# Nanobody substitutions at a helical surface of tubulin-specific chaperone A

The target was tubulin-specific chaperone A from Alternaria, a member of a protein family that assists β-tubulin folding. The site was a largely helical surface mixing hydrophobic, polar and charged side chains. All structures and binding effects described here were computed and would need experiments to confirm them.

Target sequence: MAYKERCKQLKRIIYRKKKNIDAKHRDFDKLQDKIVTAEKVKPVDSATIDKLTKELVELHAYIEGMLGIHNFFVKEYQTLIAEKSESVKANLFNEMGAVISEAEGVDSDDGDSQDENDQAV

Starting nanobody sequence: QVQLQESGGGLVQAGGSLRLSCAASGSTGIILDMGWYRQAPGKQRELVAHSRRFGSPEYADSVKGRFTISRDNAKNTVYLQMNSLKPEDTAVYYCNADRLGRRAEILSYWGQGTQVTVSS

Computed backbone of the complex, before any changes:
Amino acid sequence: MAYKERCKQLKRIIYRKKKNIDAKHRDFDKLQDKIVTAEKVKPVDSATIDKLTKELVELHAYIEGMLGIHNFFVKEYQTLIAEKSESVKANLFNEMGAVISEAEGVDSDDGDSQDENDQAV
Amino acid sequence: QVQLQESGGGLVQAGGSLRLSCAASGSTGIILDMGWYRQAPGKQRELVAHSRRFGSPEYADSVKGRFTISRDNAKNTVYLQMNSLKPEDTAVYYCNADRLGRRAEILSYWGQGTQVTVSS
Repeated sequence: MAYKERCKQLKRIIYRKKKNIDAKHRDFDKLQDKIVTAEKVKPVDSATIDKLTKELVELHAYIEGMLGIHNFFVKEYQTLIAEKSESVKANLFNEMGAVISEAEGVDSDDGDSQDENDQAV
Repeated sequence: QVQLQESGGGLVQAGGSLRLSCAASGSTGIILDMGWYRQAPGKQRELVAHSRRFGSPEYADSVKGRFTISRDNAKNTVYLQMNSLKPEDTAVYYCNADRLGRRAEILSYWGQGTQVTVSS
């Protein structure tokens, strides 16, 4: 019972981290589009482009940090299942793949609910 | 796609100097880092110098004080000034550039290389 609860908790954390990373990827792409638009204005405002580019690099570093934390929880999940039989381990990997795939797909009624506060992160 | 074109290689006497250039062209977008790697026959490719768009350059210990990397962001071009050349600097020098792609992906590109030969 404790094993199954830990698996569910880790899968929930991984799912929520993935959703937050996807939201930041969208913010990154919007900022990148803003830079492309600013580059089209003539004469070129190099100071504005350099400022926005610095912001983009900082956002990239922030996303890298989020990925590191997410990958830490993925590794914790993999460690947790490594102590089980080969068949249980294989099944849990398939379930985790489905959770990650479902998080990238549409959970039609869930969306980006802010009440999915996972303080266990 | 990004294409990297190196130039400035050649044959030089020990103690001499060379200046390498590498220009990025194509769909360059935002190039963060540009740098130089080298590979001598029978050896692994090694970092020589690394120019960050924001921050200080980085050098291999074997070239500090002799090589200087510099960058012209308007031309998407990186330069390597190589002074006090030694026979052990003989290698193919490769340009590398890291571009930001969508979703914060890093896309890495390599040039075809330019030969540097330092004779004793």

Residues were numbered sequentially along each chain, without an antibody numbering scheme. All substitutions were in the binder, and the starting nanobody served as the first lead.

## 1. Gly101 and Ala104

The first step put leucine in place of Gly101 and valine in place of Ala104, both in CDR3. Gly101 had grazed the target's Phe28 and Gln32, while Ala104 lay against its Phe28 and Ile63 and made a backbone hydrogen bond to its His60. Following these substitutions, the complex showed severely impaired predicted binding. No reliable pose emerged, possibly because the loop could not accommodate the added bulk.

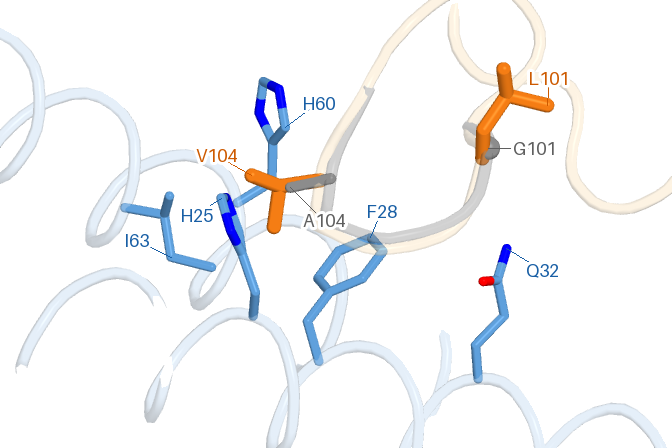
Valine at 104 and leucine at 101 overlaid on the earlier pose near target Phe28, Gln32, His60 and Ile63, with old side chains gray, new ones orange and target residues blue. Each close-up shows one of several predicted models, with close polar atoms joined by dashes; a bond that most other predictions lack is treated as absent in the text.

## 2. Gly101 and Arg103

Serine went in place of Gly101, beside the target's Phe28, and proline in place of Arg103. This CDR3 arginine had formed a salt bridge with the target's Asp22 and hydrogen bonds with its His25 and Asp29. The pair was predicted to weaken the interaction greatly. The binder could not be placed with confidence. Proline lacks both arginine's charge and a backbone NH, although losing glycine's flexibility may also have mattered.

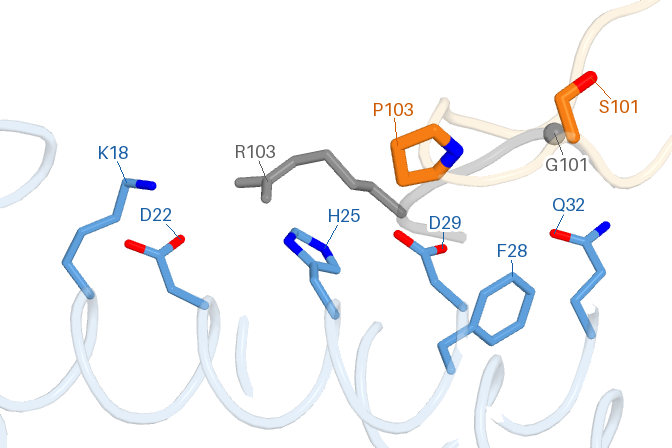
Proline at 103 and serine at 101 overlaid on the earlier pose near target Asp22, His25, Phe28 and Asp29.

## 3. Arg53 and Arg103

This step placed tyrosine at Arg53, which rested on the target's Thr53 from CDR2, and threonine at Arg103, the partner of the target's Asp22. The complex was expected to be far weaker, and its pose was unresolved. Removing two positive charges near acidic target residues was a plausible cause.

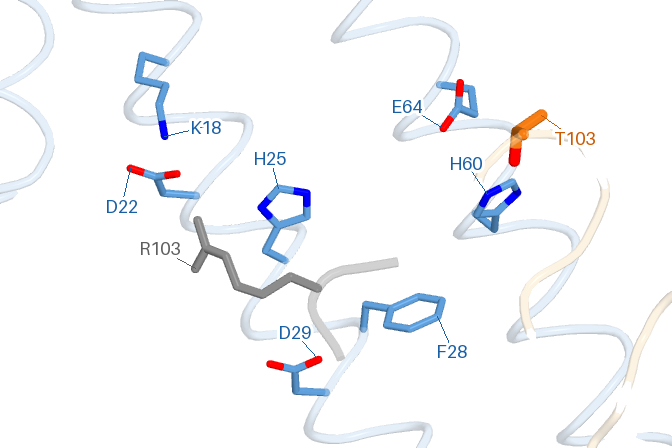
Threonine at 103 overlaid on the earlier pose near target Asp22, His25 and Asp29.

## 4. Leu100 and Ala104

Isoleucine was tested in place of Leu100, which sat against the target's Phe28, Leu56 and His60 from CDR3, with lysine in place of Ala104, next to the target's Ile63. The prediction was strongly unfavorable, with no dependable pose. Isoleucine's earlier branching or lysine's charge may have suited this largely hydrophobic patch poorly.

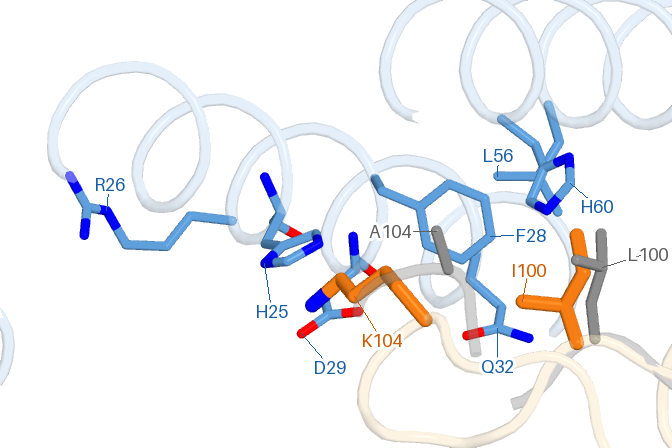
Lysine at 104 and isoleucine at 100 overlaid on the earlier pose near target Phe28, Leu56 and His60.

## 5. Gly29 and Leu32

In CDR1, alanine went in place of Gly29, which had no stable target contact, and isoleucine in place of Leu32, which touched the target's Val57. Predicted binding improved, and this variant became the current lead.

Ala29 lay against the target's Glu39, and the backbones of Ala29 and binder Thr28 both hydrogen-bonded to it. Binder Ile30 gained contact with the target's Gln32 and Leu56, whereas Ile32 only brushed Val57. The benefit probably reflected a better-seated CDR1, though neither substitution was tested alone.

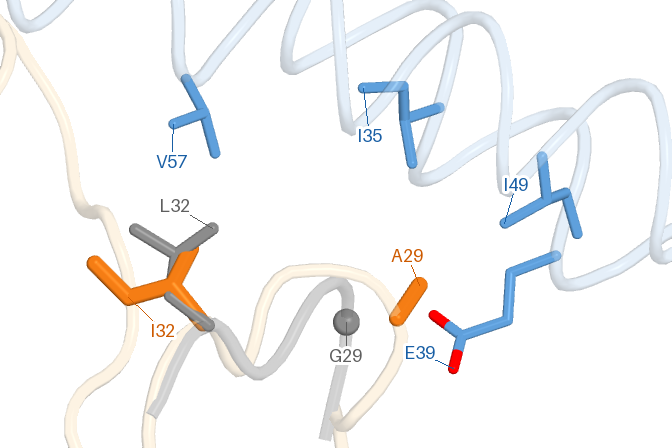
Alanine at 29 and isoleucine at 32 near target Ile35, Glu39 and Val57, with the old binder overlaid on the new pose.

## 6. Ala29 and Arg102

Tyrosine was introduced in place of both Ala29, which contacted the target's Glu39, and Arg102, which formed salt bridges from CDR3 to the target's Asp29 and Asp33. The modelled interaction was much weaker, and no credible pose was found. Tyrosine could not reproduce the charge pairing and may also have crowded CDR1.

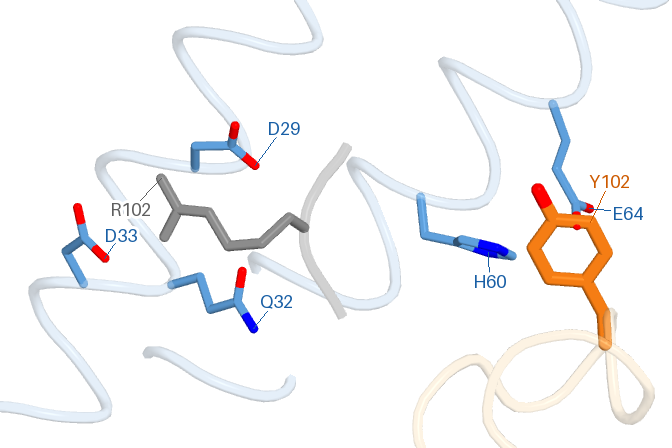
Tyrosine at 102 overlaid on the earlier pose near target Asp29 and Asp33.

## 7. Arg99 and Ala104

This step put glutamine in place of Arg99, a CDR3 residue skimming the target's Gln32 and Val36, and leucine in place of Ala104, beside the target's Phe28 and Ile63. The substitutions were expected to weaken the complex.

Gln99 made no lasting contact. Leu104 reached the target's His25, Phe28, His60 and Ile63 but lacked the backbone bond to His60, and binder Arg103 lost its salt bridge to Asp22. The larger side chain may have displaced the loop, trading polar bonds for packing.

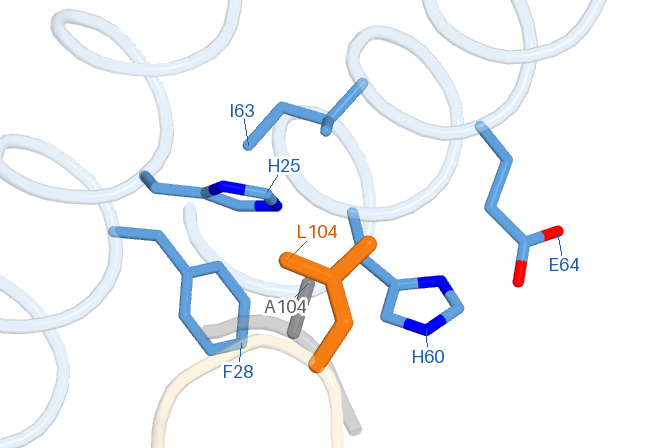
Leucine at 104 near target His25, Phe28, His60 and Ile63.

## 8. Arg53 and Leu100

Tyrosine went in place of Arg53, which in the current lead paired with the target's Asp50. Glutamate went in place of Leu100, which nestled among the target's Phe28, Leu56, Val57 and His60. The computed effect was highly unfavorable, leaving the pose uncertain. Burying a carboxylate was probably costly, as was giving up the salt bridge.

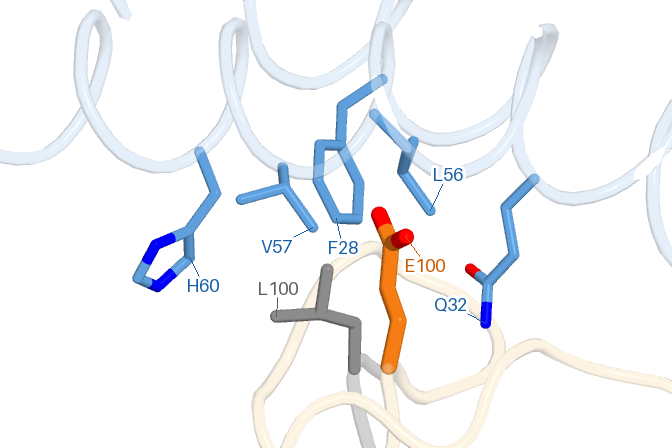
Glutamate at 100 overlaid on the earlier pose near target Phe28, Leu56, Val57 and His60.

## 9. Ser27 and Arg102

Tryptophan was tested in place of Ser27, a CDR1 residue just reaching the target's Glu39, with leucine in place of Arg102, the partner of the target's Asp29 and Asp33. Predicted binding was severely impaired, and no trustworthy pose remained. Together with step 6, this suggested that those aspartates favored a positive partner, although the tryptophan could have contributed.

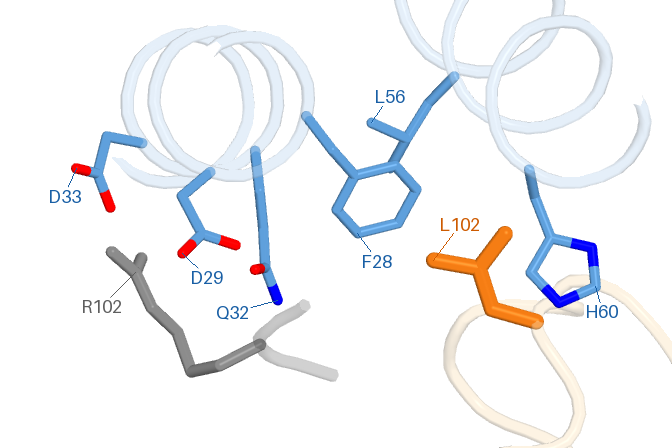
Leucine at 102 overlaid on the earlier pose near target Asp29 and Asp33.

## 10. Phe54 and Arg103

Threonine went in place of Phe54, which covered the target's Thr53, Lys54 and Val57 from CDR2, and lysine in place of Arg103, which bonded to the target's Asp22, His25 and Asp29. The pair was predicted to weaken the interaction substantially.

The pose shifted, leaving binder Thr54 against the target's Asp50 and Lys103 against His25 without arginine's bonds. Binder Arg53 also lost its salt bridge. Retaining the charge at 103 was apparently insufficient once the aromatic ring was gone.

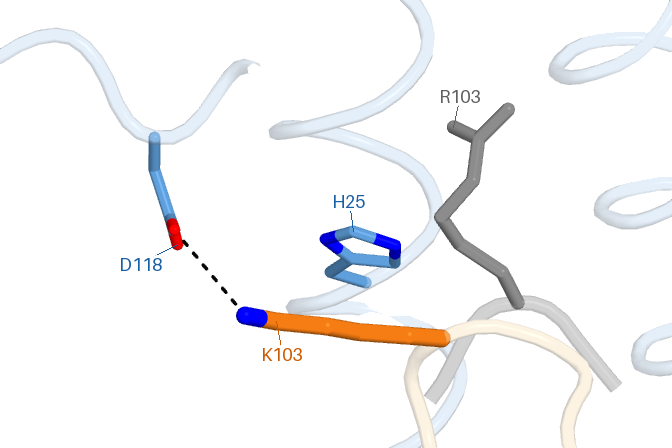
Lysine at 103 near target His25 and Asp118, with the old binder overlaid on the new pose.

## 11. Ile30 and Asp98

This step put glycine in place of Ile30, which lay against the target's Gln32, Ile35 and Leu56, and glutamate in place of Asp98, a CDR3 residue with no persistent target contact. The complex was expected to be stronger, and the variant became the current lead.

Gly30 made only slight contact, but binder Ala29 moved from the target's Glu39 onto Ile35 and Val36, forming a backbone hydrogen bond to Gln32. Binder Ala104 lost its bond to His60. Glycine may have let CDR1 settle closer. Glu98 remained out of contact, so any contribution from it was unexplained.

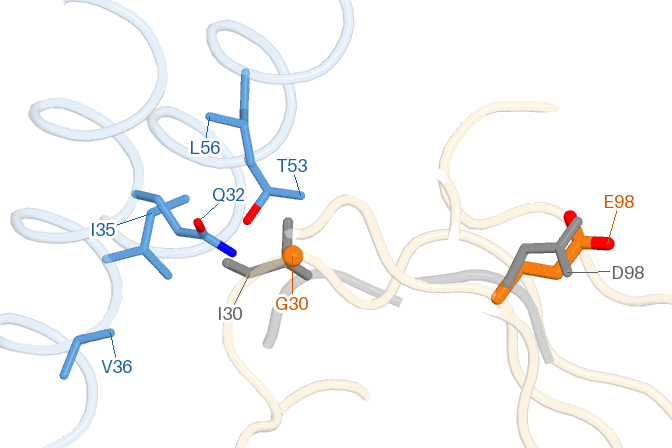
Glycine at 30 and glutamate at 98, shown with target Gln32, Ile35, Val36 and Leu56.

## 12. Arg103 and Ala104

Serine went in place of Arg103, still bonded to the target's Asp22, His25 and Asp29, and proline in place of Ala104, which touched the target's Phe28. The prediction was favorable, and both were carried into the current lead.

Ser103 kept a backbone bond to the target's His25, hydrogen-bonded to the backbone of His60 and Glu64, and rested against His60 and Ile63. Pro104 met the target's Leu67. The backbones of binder Gly101 and Glu105 gained bonds to His60, while binder Arg102 lost Asp33 but kept its salt bridge to Asp29. Proline may have stabilized a new loop shape that let serine's small hydroxyl reach the helix. Earlier replacements of Arg103 had all lacked this partner.

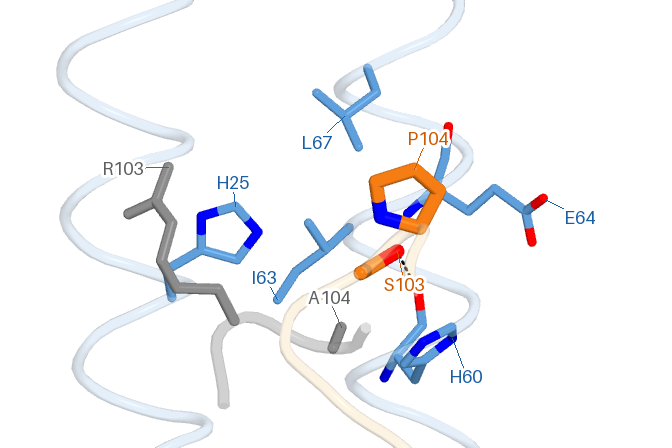
Serine at 103 and proline at 104 near target His25, His60, Ile63, Glu64 and Leu67, with the old binder overlaid on the new pose.

## 13. Phe54 and Pro104

Tyrosine was tested in place of Phe54, over the target's Thr53, Lys54 and Val57, with aspartate in place of Pro104, against the target's Leu67. Modelled binding was greatly impaired.

Tyr54 hydrogen-bonded to the target backbone at Asp50 and Lys54 but left Thr53 and Val57. Asp104 sat against the target's Glu64 and Leu67, and binder Leu100 lost its backbone bond to Gln32. Charge repulsion and reduced hydrophobic packing probably outweighed the new bonds.

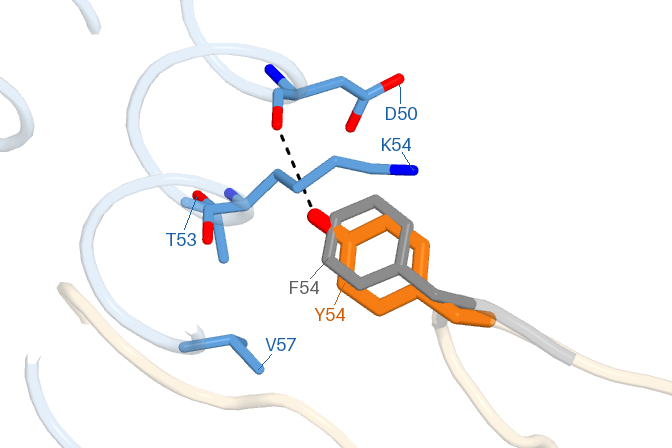
Tyrosine at 54 near target Asp50, Thr53, Lys54 and Val57.

## 14. Gly30 and Ser103

Leucine went in place of Gly30, lightly touching the target's Gln32 and Leu56, and glycine in place of Ser103, bonded to the target's His25, His60 and Glu64. The computed interaction was far weaker.

Leu30 contacted the target's Gln32, Ile35 and Leu56, but binder Ala29 lost its hold on Gln32 and Ile35. Gly103 merely grazed His25. The substitutions appeared to undo gains from steps 11 and 12 together.

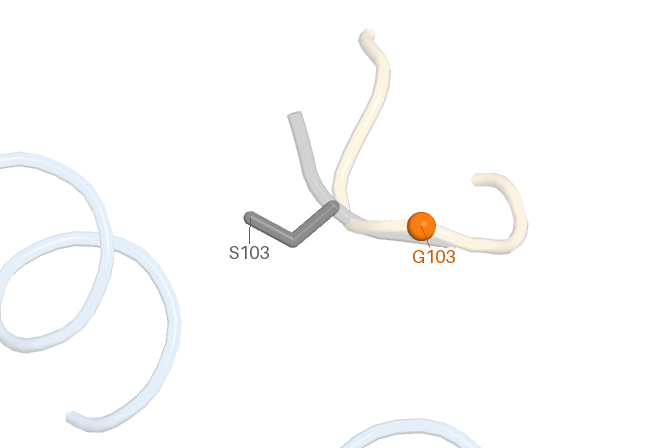
Glycine at 103, with the old binder overlaid on the new pose and no target residue near enough to draw.

## 15. Phe54 and Ile106

This step put asparagine in place of Phe54, over the target's Thr53, Lys54 and Val57, and leucine in place of Ile106, a CDR3 residue brushing the target's His60. The complex was expected to be weaker.

Neither new residue held a stable contact, and binder Leu100 lost its backbone bond to the target's Gln32. Losing the aromatic ring was the likelier cause, since Ile106 had made so little contact.

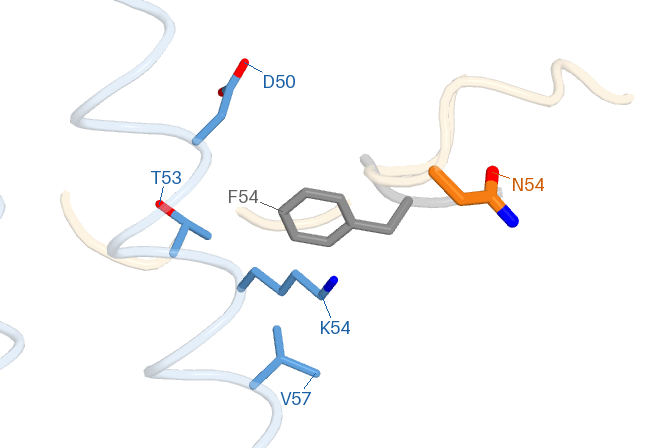
Asparagine at 54 near target Asp50, Thr53, Lys54 and Val57.

## The final design and what the target favored

The best design came from step 12 and carried Ala29, Gly30, Ile32, Glu98, Ser103 and Pro104. Its predicted binding was far better than that of the starting nanobody, and its interface was modelled with confidence.

Final nanobody sequence: QVQLQESGGGLVQAGGSLRLSCAASGSTAGIIDMGWYRQAPGKQRELVAHSRRFGSPEYADSVKGRFTISRDNAKNTVYLQMNSLKPEDTAVYYCNAERLGRSPEILSYWGQGTQVTVSS

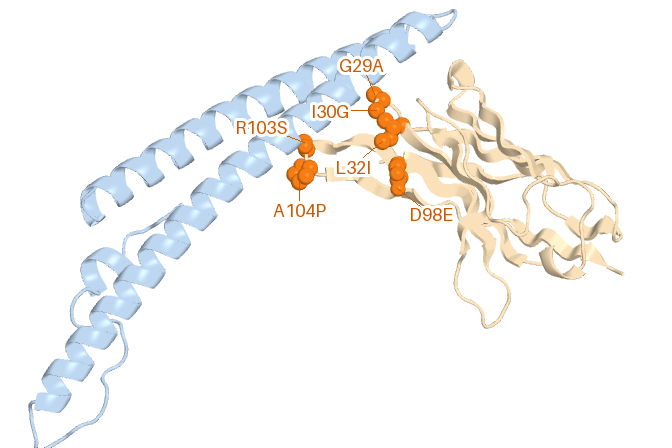
The final complex, with the target pale blue, the binder pale orange and side chains that differ from the start as orange spheres.

Because substitutions came in pairs, preferences at individual positions remained inferences. The predictions favored two hydrophobic anchors on the binder: Leu100 against the target's Phe28, Leu56, Val57 and His60, and Phe54 across its Thr53, Lys54 and Val57. They also favored arginines at binder positions 53 and 102, opposite the target's Asp50 and Asp29.

Elsewhere, they favored compact residues that allowed close hydrogen bonding. In CDR1, Ala29 beside Gly30 fitted the target's Gln32, Ile35 and Val36. In CDR3, Gly101 and the Ser103–Pro104 pair engaged the target's His25 and its helix from His60 to Leu67.

The predictions argued against more polar replacements for Phe54, uncharged residues at 53 or 102, a carboxylate at 100, and bulky or charged side chains at 104. Larger side chains that added contacts of their own tended to coincide with lost bonds at neighboring positions.